Student: This site sets greasy patches beside a row of positive charges, so how can one small binder satisfy both? The target is a ParE-like toxin domain-containing protein from Actinomycetota, of the type II bacterial toxin-antitoxin kind, and the binder is a 78-residue minibinder.
Target sequence: MEYQLKFHPAAAKDLFKLAKNSKALGQIIIDNHLPKIVGDPLNAGRRKKGDLSHIFGYNFNYQRVSYRILYQVENDTVRIIALGVHDVAYKKAKKRREQ
Starting binder: DLDEIAQILVRQIVVYIEYLRNKDKRKEFLKEMKELLKEAKKELKEYMKEHGDDSEEVKDVKEVIEEWTKILKKEDNQ

The two are predicted to dock like this:
């Protein structure tokens, strides 16, 4: 199944800030991690237990820092709702998921 | 809609990374970045005309557009 990739406006800002701070980080998110999510969204990340929405968390490490990409899957669309350092991303996603 | 503007701004990140990596095509990528920014500004103006400019999402989009404007001004000077 082929999924479309979309971004919440605040997640686009999240990605912009990460890429501005580190071009290499921005590159690996765009070239490696986002395609991995889009290619198999139900298995690339883990569905959040206790959260009734369909929020998935995809984790990766870069230069000893843990990052998280939070997304929703609906029909054939993966919608990125937050990106950032591990603990901060969850709070962002909960606020944004209904927007 | 604002999600569509977000897509333009993400695409601008992609083009900017290629701009930095590809010396032989810098003028082409810079032109594409300018066109994307112009498109994003146009779409935002139309959105605000219809829906106003009070939301946090509009503020997020405006901030990213302002930052790209600064980046492109610097790159255009060099």
């Amino acid at each position: 199944m082929e999924y479309q990739l979309k971004f919440h406006p605040a997640a686009a800002k999240d990605l912009f800030k990460l890429a501005k701070n580190s071009k290499a980080l921005g590159q690996i998110i765009i070239d490696n991690h986002l395609p991995k999510i889009v290619g198999d969204p139900l298995n690339a990340g883990r569905r959040k237990k206790g959260d009734l929405s369909h929020i998935f968390g995809y984790n990766f490490n870069y230069q000893r820092v843990s990052y998280r990409i939070l997304y929703q899957v609906e029909n054939d669309t993966v919608r990125i709702i937050a990106l950032g350092v591990h603990d901060v991303a969850y709070k962002k996603a909960k606020k944004r998921r209904e927007q | 809609d604002l999600d569509e503007i977000a897509q333009i701004l993400v695409r601008q990140i992609v083009v900017y990374i290629e701009y930095l990596r590809n010396k032989d095509k810098r003028k082409e990528f810079l032109k594409e970045m300018k066109e994307l920014l112009k498109e994003a500004k146009k779409e935002l103006k139309e959105y605000m005309k219809e829906h106003g400019d009070d939301s946090e999402e509009v503020k997020d989009v405006k901030e990213v557009i302002e930052e790209w404007t600064k980046i492109l001004k610097k790159e255009d000077n060099q």

Tutor: It has to divide the work. The target offers greasy surface at Phe7, Pro9, Ala12, Leu15, Phe16 and Ile30, and positive charge at Lys13, Lys20, Lys23 and Arg79. The binder answers with two helices. Helix 1 lays Ala6, Val10, Ile13, Val14 and Ile17 along the greasy strip, with Asp3 near Arg79. Helix 3 brings Asp60, Glu63 and Glu67 to the lysines, and Val64, Trp68 and Ile71 to Phe16. Structures and outcomes here are all computed by a prediction model, not measured, and may not reflect real binding. Each trial edits the parent, the best design so far, and its edits are carried forward only if they are predicted to improve on it.

Student: The first trial pairs L2Y with V10I, both in helix 1. Leu2 only grazes the target's Pro9, while Val10 sits against Phe7, Ala12 and Leu15. What happens?

Tutor: The pair is predicted to be damaging, so the parent stays. Tyr2 does gain contact with His8 and Pro9, but Ile10 no longer reaches Leu15, and Gln7 nearby loses some of its contacts. The extra bulk of the new side chains may disturb a close fit, though the trial can't say which edit matters more.

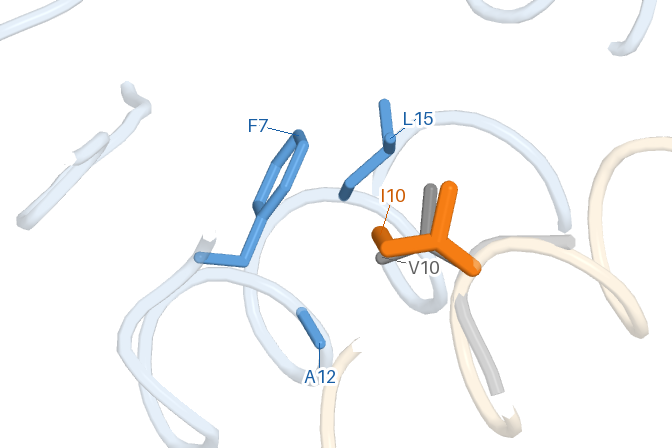
V10I in close-up, with the old side chain gray, the new one orange and the target's Phe7, Ala12 and Leu15 blue. In every panel, a dashed line is a polar contact in that particular model; only those that persist from model to model count as bonds in the text.

Student: Next, E63K and V64I in helix 3. Glu63 forms a salt bridge with the target's Lys13, and Val64 touches Lys13 and Phe16.

Tutor: Together they are predicted to weaken binding. Ile64 keeps both of Val64's contacts, but Lys63 is left with only a faint touch on Lys13. The likely reason is charge: a lysine facing a lysine repels where a glutamate attracts.

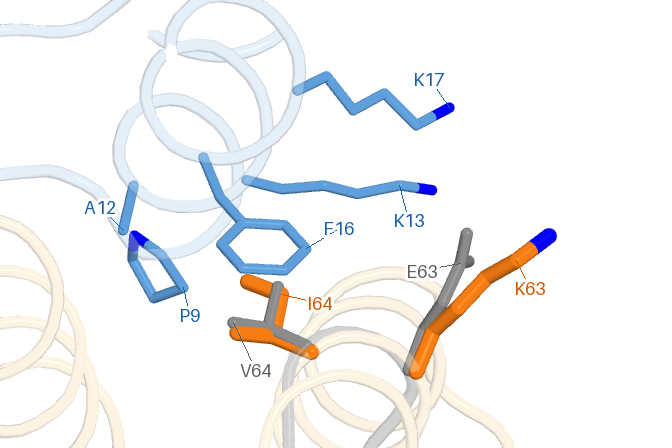
V64I and E63K in close-up, near the target's Lys13 and Phe16.

Student: Then L2F with Q7H. Gln7's side chain hydrogen-bonds to the backbone of the target's Leu5 and Phe7 and rests on Lys6; Leu2 still just grazes Pro9.

Tutor: This trial is predicted to be deleterious. Phe2 makes fuller contact with Pro9, but His7 holds nothing on the target consistently. Losing Gln7's hydrogen bonds probably costs more than the added contact returns.

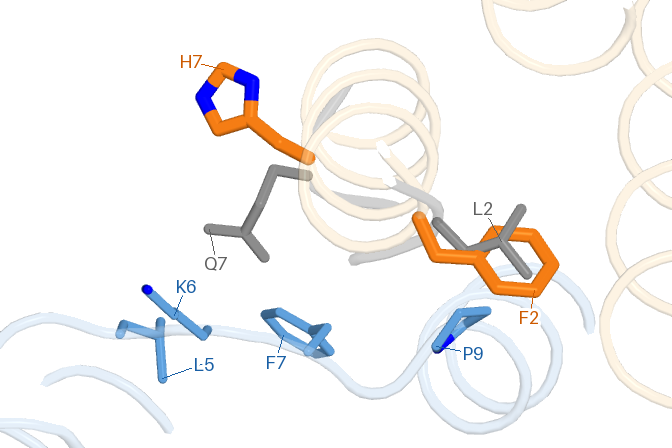
Q7H and L2F in close-up, with the target's Leu5, Lys6, Phe7 and Pro9.

Student: Now E57A and D60L, both in helix 3. Glu57 lies against Pro9. Asp60 touches Ala10 and Lys13 and forms a salt bridge with that lysine. Could a greasier surface help here?

Tutor: The model predicts weaker binding. Ala57 and Leu60 touch the same target residues as before, and Val61 even gains Pro9, so contact alone isn't the issue. Leu60 can't pair with Lys13's charge, which is the likelier cost.

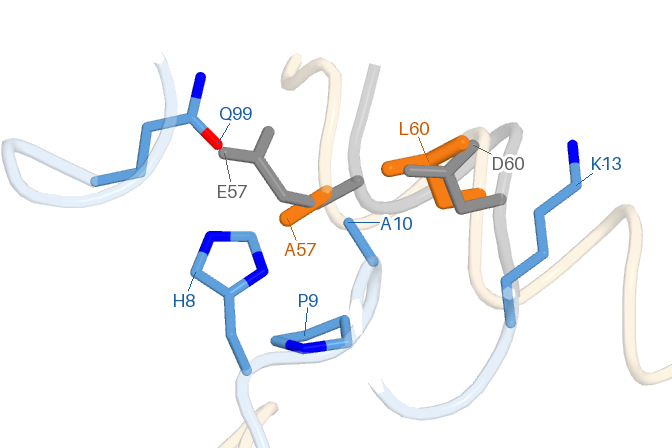
D60L and E57A in close-up, with the target's Pro9, Ala10 and Lys13 among the residues drawn.

Student: What about R21K and W68F? Arg21 in helix 1 touches Gln27, and Trp68 in helix 3 touches Phe16.

Tutor: That trial is predicted to be advantageous, so both edits enter the parent. Lys21 and Phe68 keep the old contacts, while Val10 loses its touch on Leu15. The contacts don't explain the gain; a smaller aromatic against Phe16 may simply fit more easily, but the two edits aren't separated.

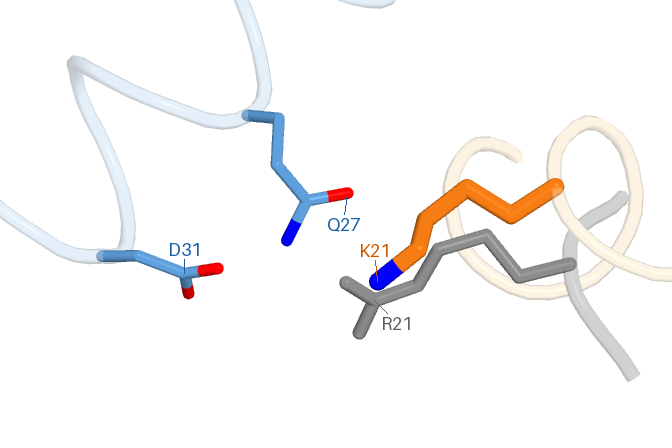
R21K in close-up, beside the target's Gln27 and Asp31.

Student: From that parent, L9Y and I17F put two aromatics into helix 1. Leu9 touches Ala12, and Ile17 touches Ala19, Gly26 and Gln27.

Tutor: They are predicted to be strongly damaging, and the parent stands. Both new side chains keep the old contacts, and Phe17 adds Ile30. Yet Val10 loses Ala12, Glu57 loses Pro9 and Asp60 loses Ala10. Perhaps the larger rings push the helices out of their best placement.

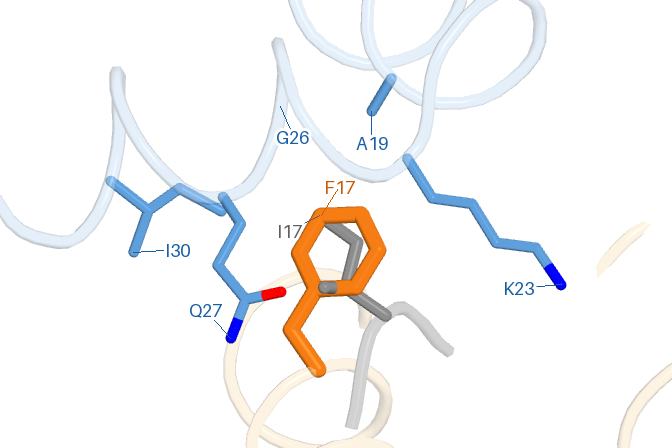
I17F in close-up, with the target's Ala19, Lys23, Gly26, Gln27 and Ile30.

Student: Next come D60W and E63I. Both acids form salt bridges with Lys13, and Asp60 also touches Ala10.

Tutor: This pair is predicted to weaken binding. Trp60 lies on Pro9 and Lys13, while Ile63 finds no lasting partner. Both salt bridges to Lys13 are gone, which is the plainest explanation. The binder's Glu18 also ends up near the target's Asp31, a like charge.

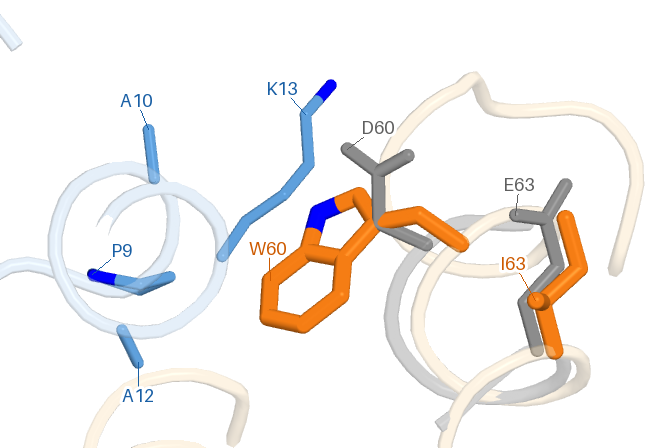
D60W and E63I in close-up near the target's Pro9, Ala10, Ala12 and Lys13, with the old binder laid onto the new pose.

Student: V14D and V61S both make the surface more polar. Val14 in helix 1 touches Ile30, and Val61 in helix 3 brushes Pro9.

Tutor: The prediction is strongly deleterious. Asp14 hardly meets Ile30, and Ser61 brushes Pro9 much as valine did. A charged side chain facing a greasy isoleucine is the likely fault, though V61S could contribute.

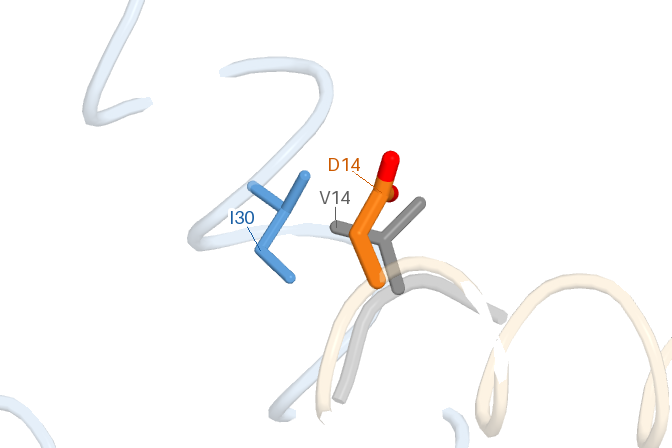
V14D in close-up, facing the target's Ile30.

Student: E18D and D60N, then. Glu18 has no settled contact with the target; Asp60 has its salt bridge to Lys13 and its touch on Ala10.

Tutor: Together they are predicted to be neutral, so the parent doesn't change. Asp18 also stays out of contact. Asn60 still touches Ala10 and Lys13 and hydrogen-bonds to that lysine, so a polar link may stand in for the charged one.

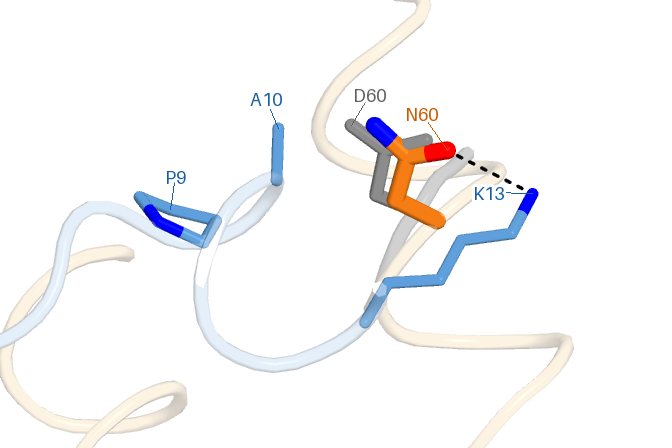
D60N in close-up, with the target's Pro9, Ala10 and Lys13.

Student: E18D comes back, this time with L2V. Leu2 only skims Pro9.

Tutor: Again the change is predicted to be tolerated, with no gain to carry forward. Val2 meets Pro9 more fully, but Val10 loses Ala12 and Val64 loses Phe16. Those shifts may offset one another.

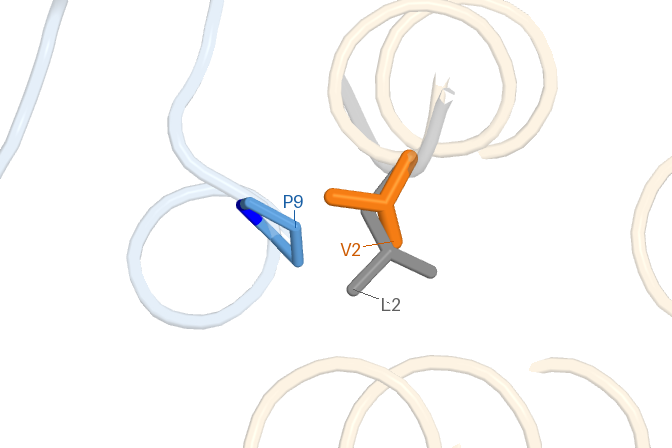
L2V in close-up, beside the target's Pro9.

Student: Now D60E and F68Y, two conservative-looking edits in helix 3. Asp60 pairs with Lys13 and touches Ala10; Phe68 lies on Phe16.

Tutor: They are predicted to be strongly damaging. Glu60 still touches Ala10 and Lys13 but no longer forms the salt bridge, Tyr68 keeps Phe16, and Glu57 loses Pro9. The longer acid may place its charge poorly, but the contacts don't account for so large a drop.

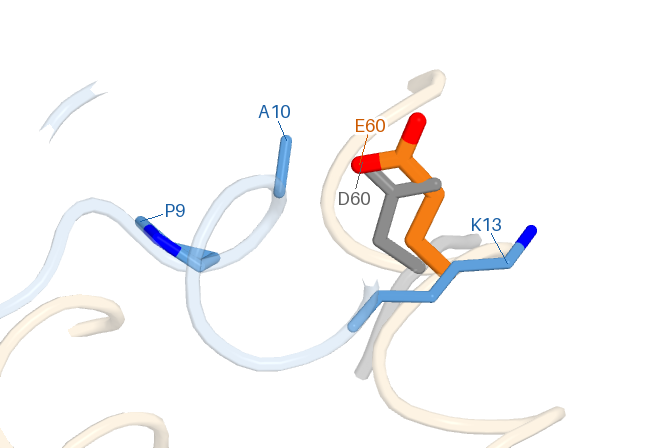
D60E in close-up, with the target's Pro9, Ala10 and Lys13.

Student: D3E and L20M are both in helix 1. Asp3 forms a salt bridge with Arg79. Leu20 touches Lys23, and its backbone hydrogen-bonds to the same lysine.

Tutor: The pair is predicted to be neutral, and the parent is kept. Glu3 holds the salt bridge and touches Arg79 more broadly. Met20 still touches Lys23, without the backbone hydrogen bond. Both swaps preserve the character of the side chain, which probably explains the small effect.

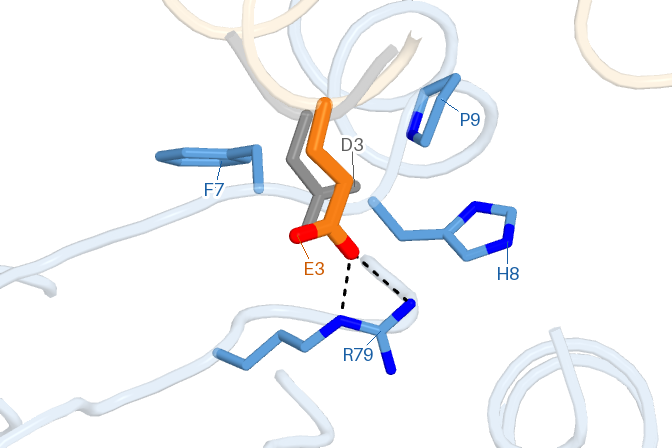
D3E in close-up, with the target's Phe7, His8, Pro9 and Arg79.

Student: What do L9F and I13L do? Leu9 touches Ala12, and Ile13 touches Leu15 and Phe16.

Tutor: They are predicted to be deleterious. Phe9 and Leu13 keep those contacts, but Val10 loses Ala12, Glu57 loses Pro9 and Asp60 loses Ala10. The larger Phe9 may be crowding its surroundings, though I13L isn't ruled out.

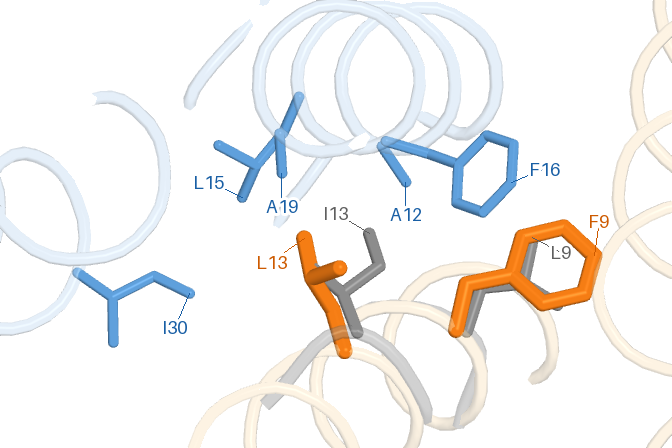
I13L and L9F in close-up, with the target's Ala12, Leu15 and Phe16 among the residues drawn.

Student: D3E returns, now with I17L. Asp3 pairs with Arg79, and Ile17 touches Ala19, Gly26 and Gln27.

Tutor: This trial is predicted to strengthen binding, so both edits join the parent. Leu17 keeps its contacts and adds Lys23, Glu3 keeps its salt bridge, and Lys21 loses Gln27. Leucine's shape may suit this patch better. D3E was neutral beside L20M, which hints that I17L matters more without proving it.

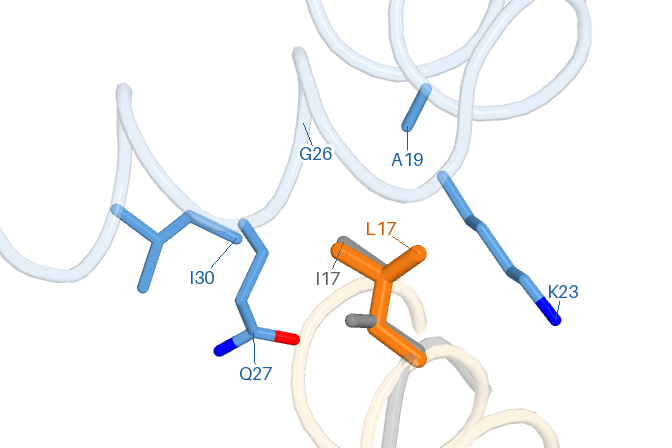
I17L in close-up, with the target's Ala19, Lys23, Gly26, Gln27 and Ile30.

Student: A6I and L17Y enlarge two helix 1 positions. Ala6 sits on Phe7 and Pro9, and Leu17 on Ala19, Lys23, Gly26 and Gln27.

Tutor: The pair is predicted to be severely damaging. The model doesn't settle on a reliable arrangement of the complex, so there are no new contacts to interpret. Added bulk at two buried-looking spots is a reasonable suspect.

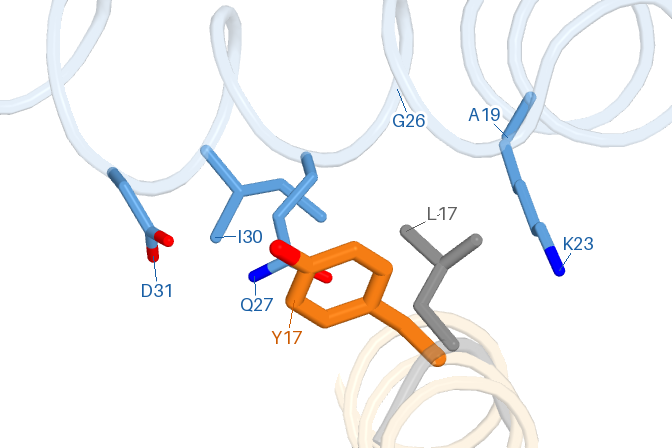
L17Y in close-up near the target's Ala19, Lys23, Gly26 and Gln27, with the variant laid onto the earlier design's pose.

Student: L20H and K74E next. Leu20 touches Lys23; Lys74, in helix 3, touches nothing on the target.

Tutor: Predicted to be neutral, so neither is adopted. His20 still touches Lys23, Glu74 remains out of contact, and the binder's Tyr16 gains a hydrogen bond to Lys23. This edge of the interface seems forgiving.

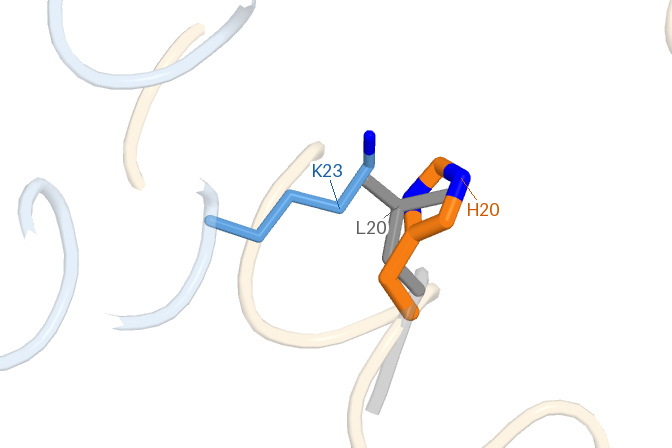
L20H in close-up, beside the target's Lys23.

Student: Then L17R with E56M. Leu17 has its four contacts, and Glu56 has none.

Tutor: The trial is predicted to weaken binding. Arg17 touches only Ile30, and Met56 still has no contact. A charged side chain probably suits this mostly greasy patch poorly, especially with Lys23 close by.

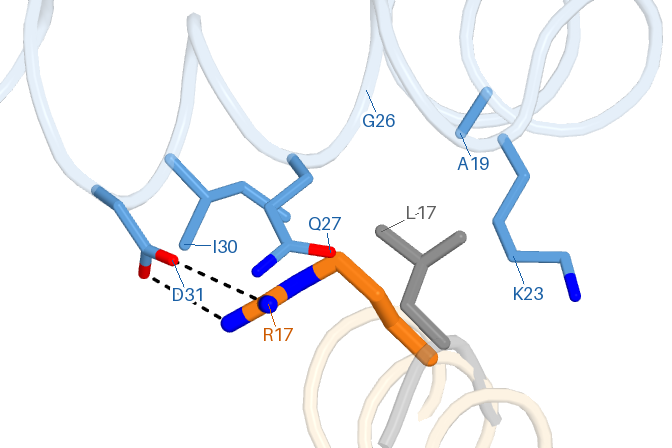
L17R in close-up, with the target's Ala19, Lys23, Gly26, Gln27 and Ile30 among the residues drawn.

Student: And E3Y with V10A? Glu3 pairs with Arg79, and Val10 touches Phe7, Ala12 and Leu15.

Tutor: Strongly deleterious, by the prediction. Tyr3 reaches Phe7, His8, Pro9 and Arg79, with a hydrogen bond to the arginine, but Ala10 keeps only Phe7. The smaller Ala10 likely leaves greasy surface uncovered, though losing Glu3's charge may matter too.

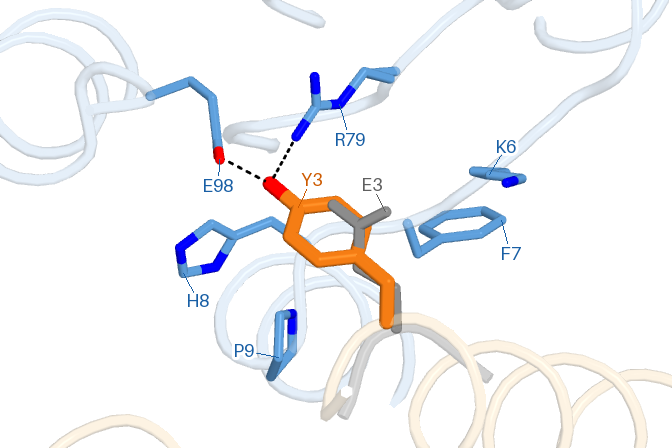
E3Y in close-up, with the target's Phe7, His8, Pro9 and Arg79 among the residues drawn.

Student: So which design stands as the overall best?

Tutor: The parent carrying R21K, W68F, D3E and I17L, which is predicted to bind better than the start.
Final design: DLEEIAQILVRQIVVYLEYLKNKDKRKEFLKEMKELLKEAKKELKEYMKEHGDDSEEVKDVKEVIEEFTKILKKEDNQ

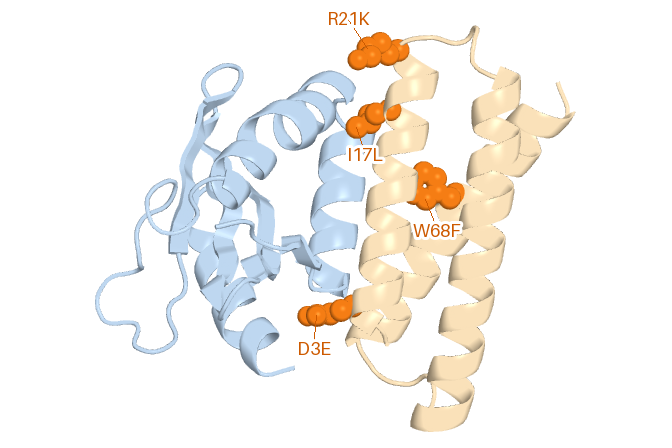
The whole final complex, target pale blue and binder pale orange, with the side chains that differ from the start as orange spheres.

Student: What, then, does this target want from a binder?

Tutor: The predictions favor a greasy, closely fitted helix 1. Position 17 does best with leucine; trials with phenylalanine, tyrosine or arginine there all fare worse. Valine suits position 10, where trials with a larger isoleucine or a smaller alanine both lose. Leucine is the safer choice at 9, and position 14 wants a greasy side chain, not an acid. Gln7 seems worth keeping for its hydrogen bonds.

Around the greasy strip, the predictions favor acids facing the positive charges: Glu3 or Asp3 toward Arg79, and Glu63 toward Lys13. Position 60 wants a short polar side chain, since aspartate and asparagine hold up where leucine, tryptophan and glutamate do not. Phenylalanine looks suitable at 68. Positions 2 and 20 are more permissive, though larger aromatics at 2 appear only in losing pairs.

What to avoid is a positive charge facing Lys13, an acid facing Ile30, and extra bulk along helix 1. Most of these lessons come from paired edits, so they are best treated as leads to test one at a time.